Residue replacements in a minibinder against ribosomal protein eS6

The target is small ribosomal subunit protein eS6 from a Candidatus Bathyarchaeota archaeon.

Target sequence: MPPRLKLNITDSKNRKSEPLLLDGSQAAPFIGLKIGDIVDGSLIGRPGERFKITGGADISGFPMIQGLRGSVKKYMLLDHGKGQKKYPKGYRVKKMVRGEMISEDTAQVNLIKVD

Starting binder, 94 residues: ELELLRGVRGVSPGDTLAEIRRRNELFRKSKMVAAPASEESLRAIGLSESQARRFVSRFGPSAVVVRAELPDRDRFAILVFRDGRLIAAEILSN

A model of the two together, with the target as the first chain:
């Protein structure tokens, strides 16, 4: 069966990131959580560790935005992307984005290890 | 059962977390911690040893437990899910 949800797990202290692919049953506990929520590591095979949800993307690749309620799709005017030099300073880009809540349409979730 | 939902308004057996968050103002913005129903994991998210044993005994290891912060930081809400559906809810003290 194809993976249901891809996690990108980052450990900033050790400067490491790794992917983890979850099937549908493994992904179920994540549905309804949002950016800012905490996941106990036992849910992903890493007991004794905790992780904060920092972002993600839906199946179309649209980024999740903290503060945008629910799992809605919406066009927003955003400043050019951080660390990107694609657009002039002060230029705002209309982008399709996704709400902060993980849903059935979410394809990727970013986690960062917290102490 | 409705008794297992005592003290937590606006939730019903069978609700998904997404439905609860969308419908219930209290939970829409609350910070949550999700863990499997094991004694070690539940203690790690803030349940006492006796609370953790009780939840594991009642719901078994297949359950997923979500602790939600409340505005009153002396208390927190526990939502228990099996297969993504709410089976119990309770308010606990820190």
């Amino acid at each position: 069966m194809p993976p249901r949800l891809k996690l990108n797990i980052t450990d900033s202290k050790n400067r490491k990131s790794e992917p983890l692919l979850l099937d549908g049953s493994q992904a179920a506990p994540f549905i309804g959580l949002k950016i800012g929520d905490i996941v106990d590591g036992s849910l992903i095979g890493r007991p004794g560790e905790r992780f904060k949800i920092t972002g993600g993307a839906d199946i179309s690749g649209f980024p999740m935005i903290q503060g945008l309620r629910g799992s809605v799709k919406k066009y927003m005017l955003l400043d050019h992307g951080k660390g990107q030099k694609k657009y002039p300073k002060g230029y705002r880009v209309k982008k399709m984005v996704r709400g902060e809540m993980i849903s059935e349409d979410t394809a990727q979730v970013n986690l960062i290890k917290v102490d | 059962e409705l008794e297992l939902l005592r003290g937590v308004r606006g939730v019903s057996p069978g609700d998904t977390l997404a439905e609860i968050r969308r419908r219930n103002e209290l939970f829409r913005k609350s910070k949550m911690v999700a863990a499997p129903a094991s004694e070690e994991s539940l203690r790690a998210i803030g349940l006492s040893e006796s609370q953790a044993r009780r939840f594991v005994s009642r719901f078994g290891p297949s359950a997923v437990v979500v602790r939600a912060e409340l505005p009153d930081r002396d208390r927190f809400a526990i939502l228990v899910f099996r297969d993504g559906r709410l089976i119990a809810a309770e308010i606990l003290s820190n």

Nothing here is measured in a laboratory; every structure and every outcome is a computed prediction.

The first variant combines L17V, R28H, A35L and S41A. In the starting binder, our incumbent, Leu17 rests on target Gly32 and Leu33, Arg28 on Arg69 and Ala35 on Asp40, while Ser41 hydrogen-bonds to Asp40 and Ser42. The variant is predicted to bind far less strongly. No reliable complex emerges, and the loss cannot be assigned to any one replacement.

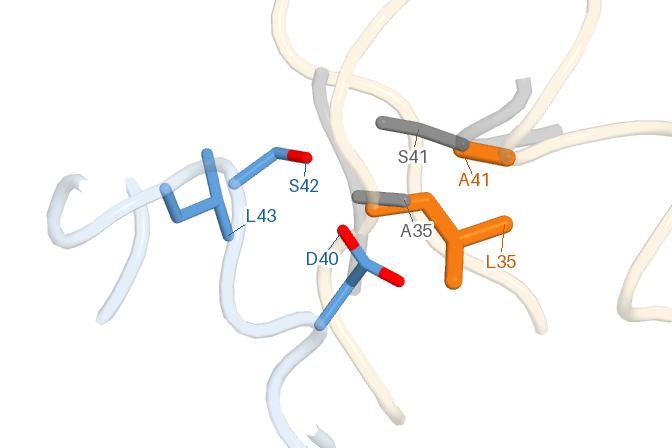
S41A and A35L near target Asp40, Ser42 and Leu43, with old side chains gray, new ones orange and target residues blue. These views use one predicted model apiece and draw its polar contacts as dashes; the text counts only contacts that most of the models share.

Next come L17F and A34D. Binder Leu17 sits in the first helix against target Gly32 and Leu33. Ala34, on the first strand, also touches Leu33 and pairs its backbone with target Ile38 and Asp40. With these adopted, the predicted hold is much weaker, and the placement is uncertain. A carboxylate probably sits badly against leucine, though the larger phenylalanine may also contribute.

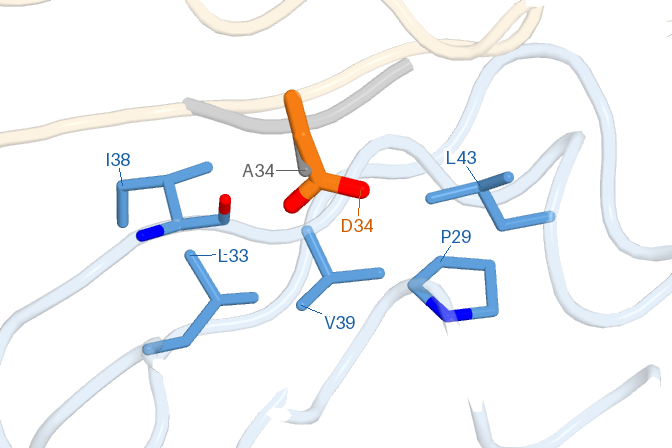
A34D with target Pro29, Leu33, Ile38, Val39 and Leu43.

R21M changes a first-helix arginine that hydrogen-bonds to the backbone of target Gly32, forms a salt bridge with Asp37, and packs against Met101 and the like-charged Lys34. The variant shows sharply reduced predicted binding and no dependable pose. Methionine is long and flexible, but presumably cannot stand in for the guanidinium group's charge and hydrogen bonding.

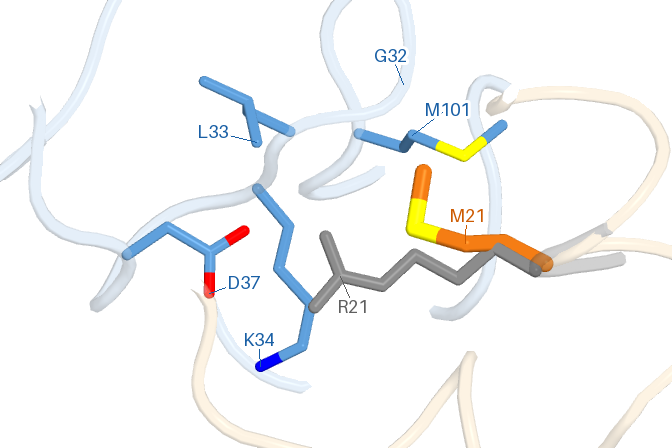
R21M with target Gly32, Lys34, Asp37 and Met101.

R21I is paired with R22K. Binder Arg21 links target Gly32 and Asp37, whereas Arg22 has no lasting contact. The prediction is strongly unfavorable, with no settled complex. Given R21M, losing Arg21 is the likelier cause.

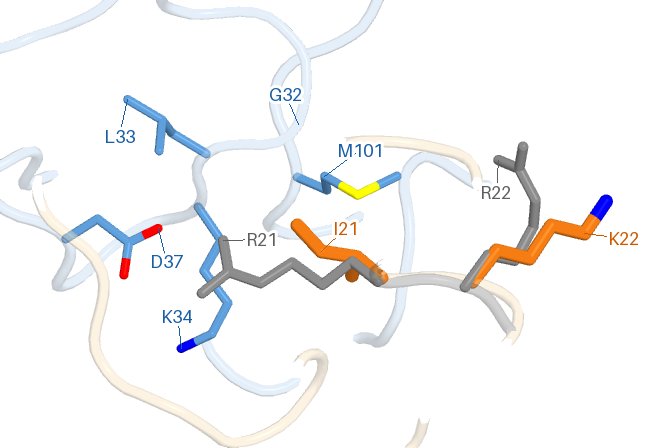
R21I and R22K with target Gly32, Lys34, Asp37 and Met101.

Now take R22H, M32N, A35Q and V64L. Binder Arg22 is largely free of the target, Met32 makes backbone hydrogen bonds with target Asp37 and Ile38, Ala35 lies on Asp40, and Val64, on the second strand, touches Pro29. Modelled binding falls far below the incumbent's. Disturbed strand pairing is plausible, but without a trustworthy pose the cause stays open.

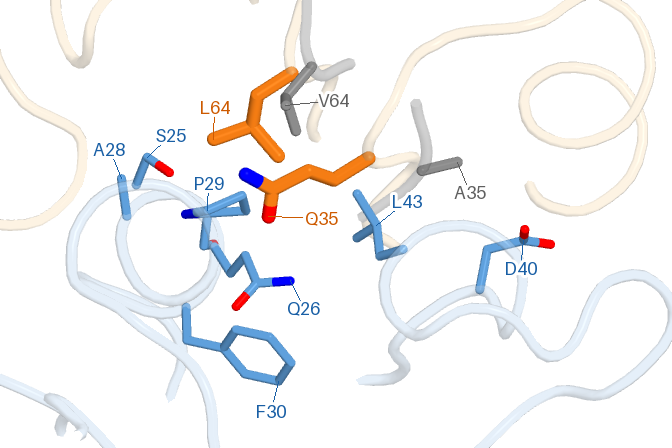
A35Q and V64L with target Pro29, Phe30, Asp40 and Leu43.

L17M, A18Q, R21T and A34S follow. Binder Leu17 and Ala34 share target Leu33, Ala18 touches Met101, and Arg21 reaches Gly32 and Asp37. Should these be adopted, the target is expected to be held far more weakly. There is no convincing pose, and removing Arg21 could be enough to explain that.

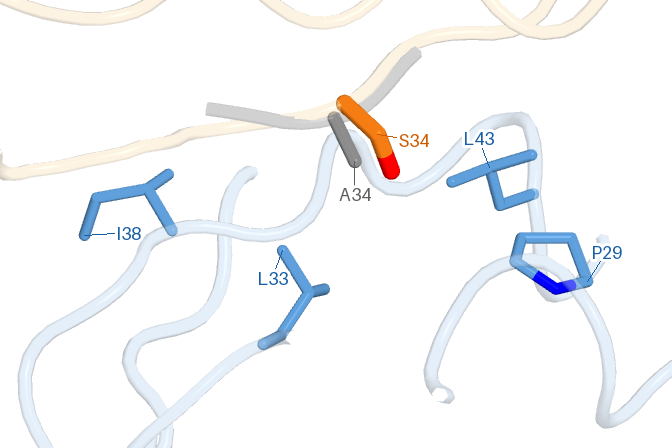
A34S with target Pro29, Leu33, Ile38 and Leu43.

A35L now appears alone, changing the strand alanine that lies against target Asp40. Predicted binding drops steeply, and the binder finds no clear placement. I would infer that a bulky side chain is hard to accommodate beside Asp40. This replacement could by itself account for the first variant's result.

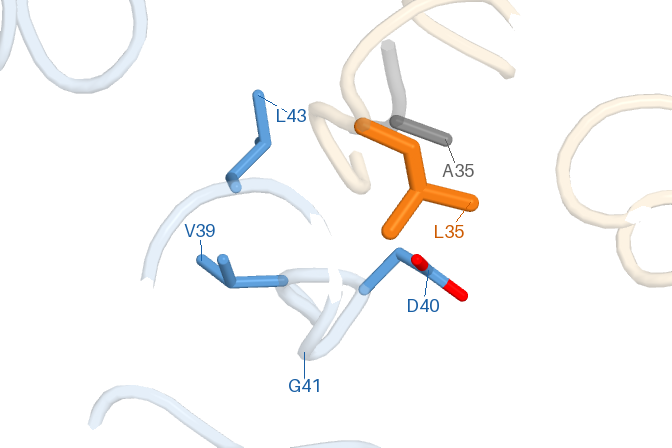
A35L with target Val39, Asp40, Gly41 and Leu43.

R21Q puts an amide where binder Arg21 engages target Gly32 and Asp37. The computed effect is highly unfavorable, leaving the pose unresolved. Glutamine can donate hydrogen bonds but is shorter and neutral, so polarity alone is apparently insufficient.

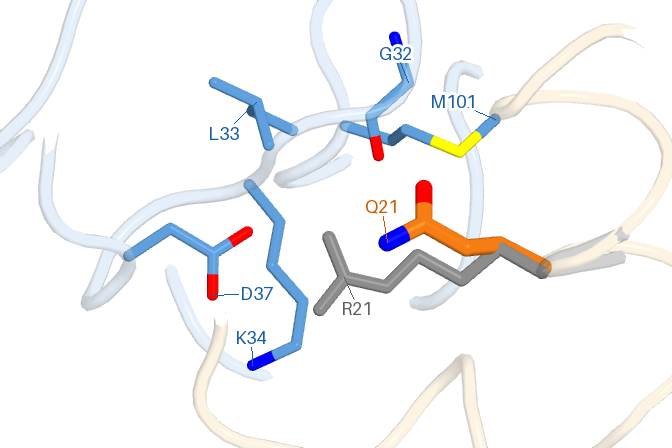
R21Q with target Gly32, Lys34, Asp37 and Met101.

The next variant carries R28P, M32I, A35H and S41G. Binder Arg28 lies against target Arg69, Met32 bonds through its backbone to Asp37 and Ile38, Ala35 touches Asp40, and Ser41 hydrogen-bonds to Asp40 and Ser42. It is predicted to bind less strongly than the incumbent. Binder Pro28 only grazes target Lys34, Ile32 brushes Ile38, His35 brushes Ser42 and Leu43, and Gly41 has no persistent contact. The lost hydrogen bonds suggest a loosened strand, though no single replacement can be blamed.

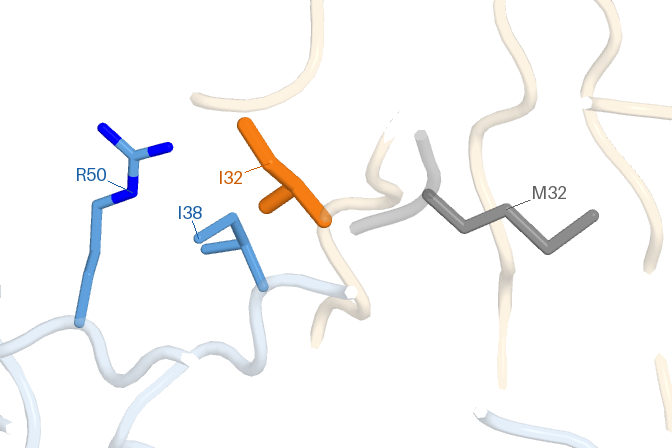
M32I with target Ile38 and Arg50.

M32E changes only the strand methionine whose backbone bonds to target Asp37 and Ile38. With it, the modelled hold is much weaker and the complex ill defined. Backbone contacts do not directly explain a side-chain effect; repulsion from Asp37 or loss of methionine's nonpolar bulk are both possible.

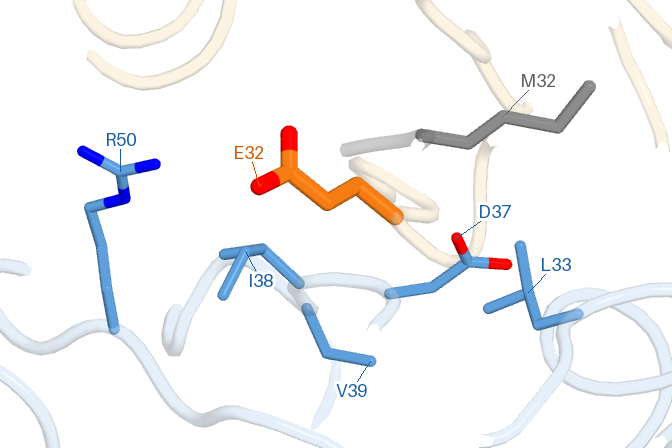
M32E with target Leu33, Asp37, Ile38, Val39 and Arg50.

P36D replaces the proline on the binder's first strand that rests on target Ser42 and Leu43. The variant shows greatly reduced predicted binding, without a credible pose. The likely problem is a charge against nonpolar Leu43, with acidic Asp40 also nearby.

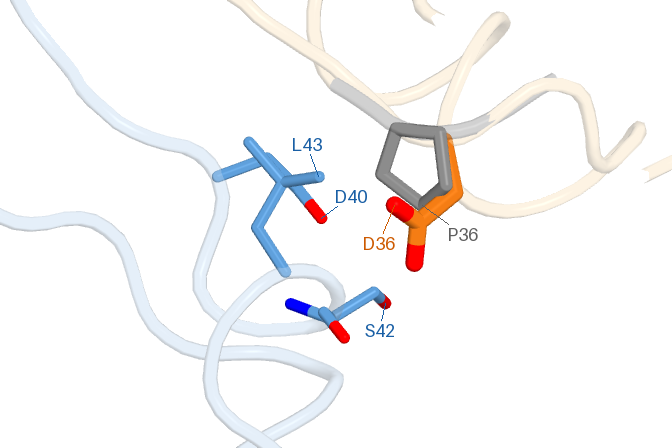
P36D with target Asp40, Ser42 and Leu43.

P36E places a longer acid where binder Pro36 meets target Ser42 and Leu43. This too is strongly unfavorable in the prediction, and no placement can be trusted. The extra reach does not help, which suggests that the acidic group itself is unsuitable.

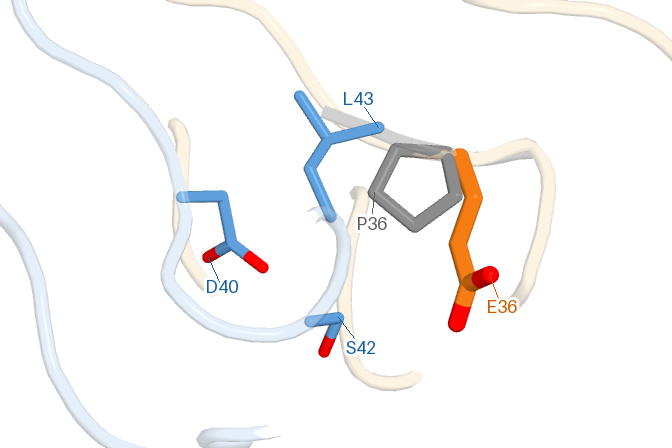
P36E with target Asp40, Ser42 and Leu43.

R21L comes with V64I. Binder Arg21 bridges to target Asp37 and bonds to Gly32, while Val64 contacts Pro29. Computed binding is far weaker, with the pose again in doubt. Leucine cannot make arginine's polar contacts, so the result probably says little about V64I.

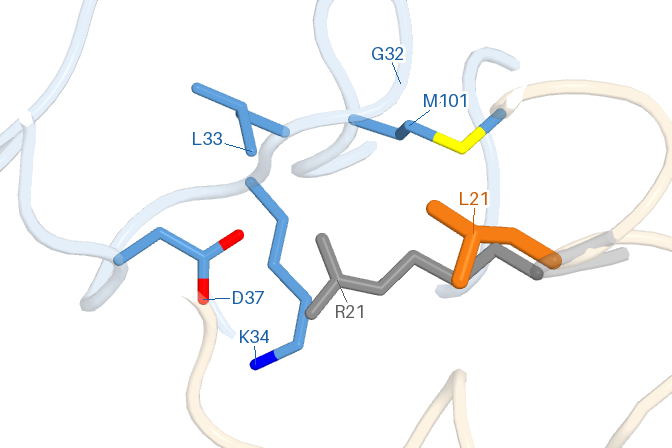
R21L with target Gly32, Lys34, Asp37 and Met101.

A18E, K29S, K31N and A44V change more peripheral positions. Binder Ala18 packs against target Met101, while Lys29 lightly touches Lys34, Lys31 skims Gly36 and Asp37, and Ala44 skims Asp40 and Arg50. Together they are expected to weaken the hold greatly, and no reliable complex forms. A charge against Met101 may be costly, but these sparse contacts do not settle the cause.

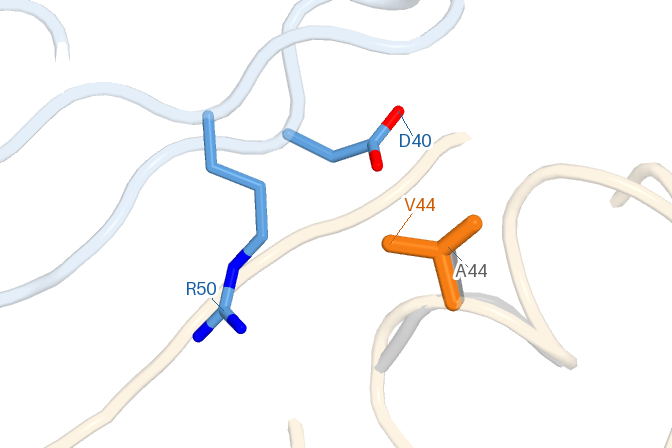
A44V with target Asp40 and Arg50.

R28A and A44N are tried together. Binder Arg28, in the second helix, presses against the like-charged target Arg69, and Ala44, in the third, just reaches Asp40 and Arg50. Predicted binding improves greatly, and this variant becomes the incumbent. Binder Ala28 only brushes target Lys34 and Arg69, Asn44 remains marginal, and Lys29 now packs on Arg69. Relief of repulsion between the arginines is the natural inference, although neither replacement is tested alone. R28H and R28P also removed that arginine, but other changes in those variants may have masked any benefit.

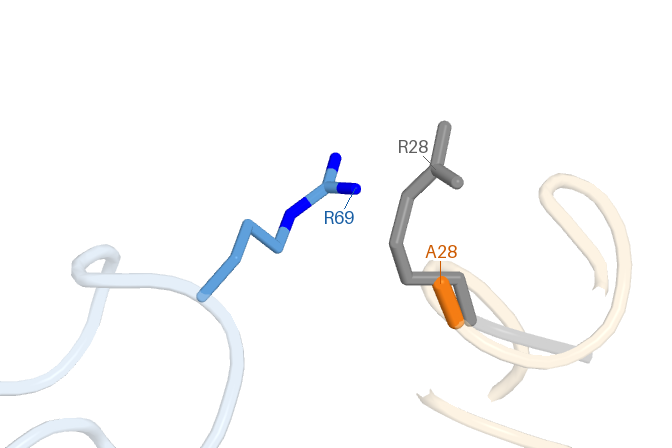
R28A with target Arg69.

On this background come A18L and R21T. Binder Ala18 touches target Met101, and Arg21 still engages Gly32 and Asp37. The predicted effect is severely unfavorable, with no well-defined pose. The new incumbent seems just as dependent on Arg21, though a contribution from A18L cannot be excluded.

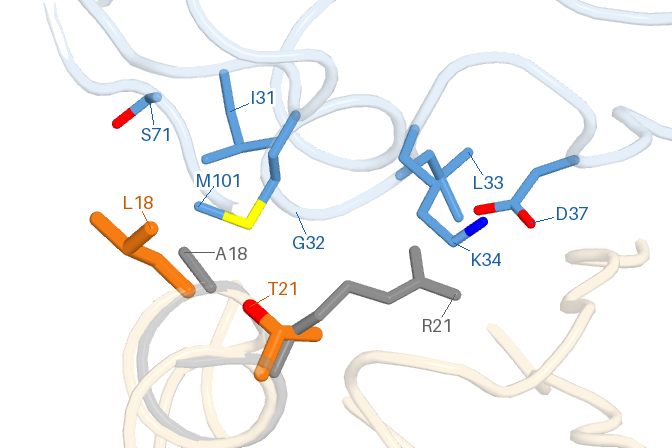
R21T and A18L with target Gly32, Lys34, Asp37, Ser71 and Met101.

R21E reverses the charge of the binder arginine that pairs with target Asp37 and lies beside Lys34. The variant is predicted to bind far less strongly than the incumbent and has no dependable placement. Any attraction to Lys34 apparently cannot make up for facing Asp37 with an acid and losing the bond to Gly32.

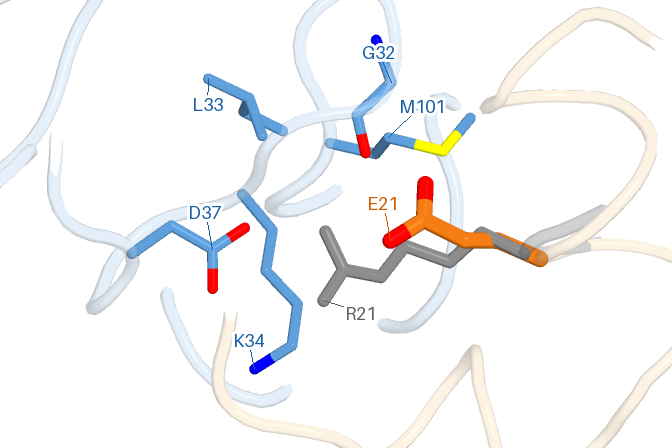
R21E with target Gly32, Lys34, Asp37 and Met101.

K29E reverses another charge, that of the second-helix lysine now lying against target Arg69. With it, the target is expected to be held more tightly, and the variant becomes the incumbent. Binder Glu29 keeps the packing and forms a salt bridge with Arg69. Turning repulsion into attraction probably outweighs the new proximity to acidic target Glu100.

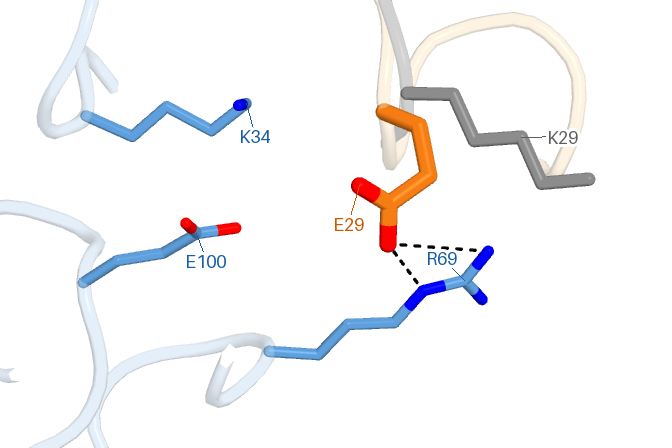
K29E with target Lys34, Arg69 and Glu100.

K31S, V33S, A34I and P36L act on the first strand and the loop before it. Binder Lys31 grazes target Asp37, Val33 rests on Ile38, Ala34 touches Leu33 while pairing with Ile38 and Asp40, and Pro36 now lies on Asp40, Ser42 and Leu43. The variant shows improved predicted binding, and all four replacements are kept. Binder Ile34 retains the backbone pairing and packs against target Pro29, Leu33, Val39 and Leu43. Leu36 packs on Ser42 and Leu43 and adds a backbone hydrogen bond to Ser42, while Ser31 and Ser33 make only light contact.

Elsewhere, binder Ala28 and Glu29 gain backbone hydrogen bonds with target Lys34, and Glu29 is no longer close to Glu100. Hydrogen bonds from binder Arg22 to target Ser71 and from Ser41 to Asp40 are lost. Fuller coverage of the nonpolar patch is the likely benefit, consistent with the poor results for variants with acid or serine at 34 and acid at 36, but the credit belongs to the group.

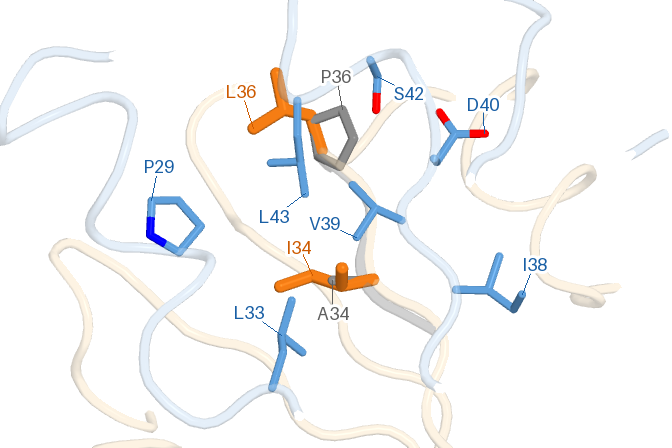
A34I and P36L with target Pro29, Leu33, Ile38, Val39, Asp40, Ser42 and Leu43.

That variant is the overall best, carrying R28A, K29E, K31S, V33S, A34I, P36L and A44N. It is predicted to bind far better than the starting design, with a confidently modelled interface.

Final binder: ELELLRGVRGVSPGDTLAEIRRRNELFAESSMSIALASEESLRNIGLSESQARRFVSRFGPSAVVVRAELPDRDRFAILVFRDGRLIAAEILSN

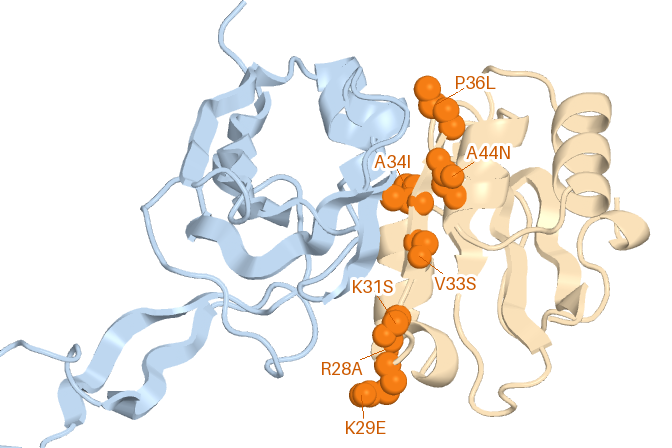
The whole final complex, with the target pale blue, the binder pale orange and side chains that differ from the start as orange spheres.

The predictions favor a binder whose strand pairs with the target's Asp37 to Asp40 segment through the backbone at positions 32 and 34. Along that strand they favor methionine at 32, a small alanine at 35, and nonpolar side chains at 34 and 36, where isoleucine and leucine cover the patch formed by target Pro29, Leu33, Val39 and Leu43. In the first helix, Leu17 stays against target Leu33, and Arg21 is the clearest requirement, reaching both Gly32 and Asp37; every variant lacking it fares far worse. Facing target Arg69, they favor a small neutral residue at binder position 28 and an acid at 29, with binder Glu25 also forming a salt bridge there in the final model. They disfavor positive charge beside Arg69, bulk at 35, and acids at 21, 32, 36 and probably 34.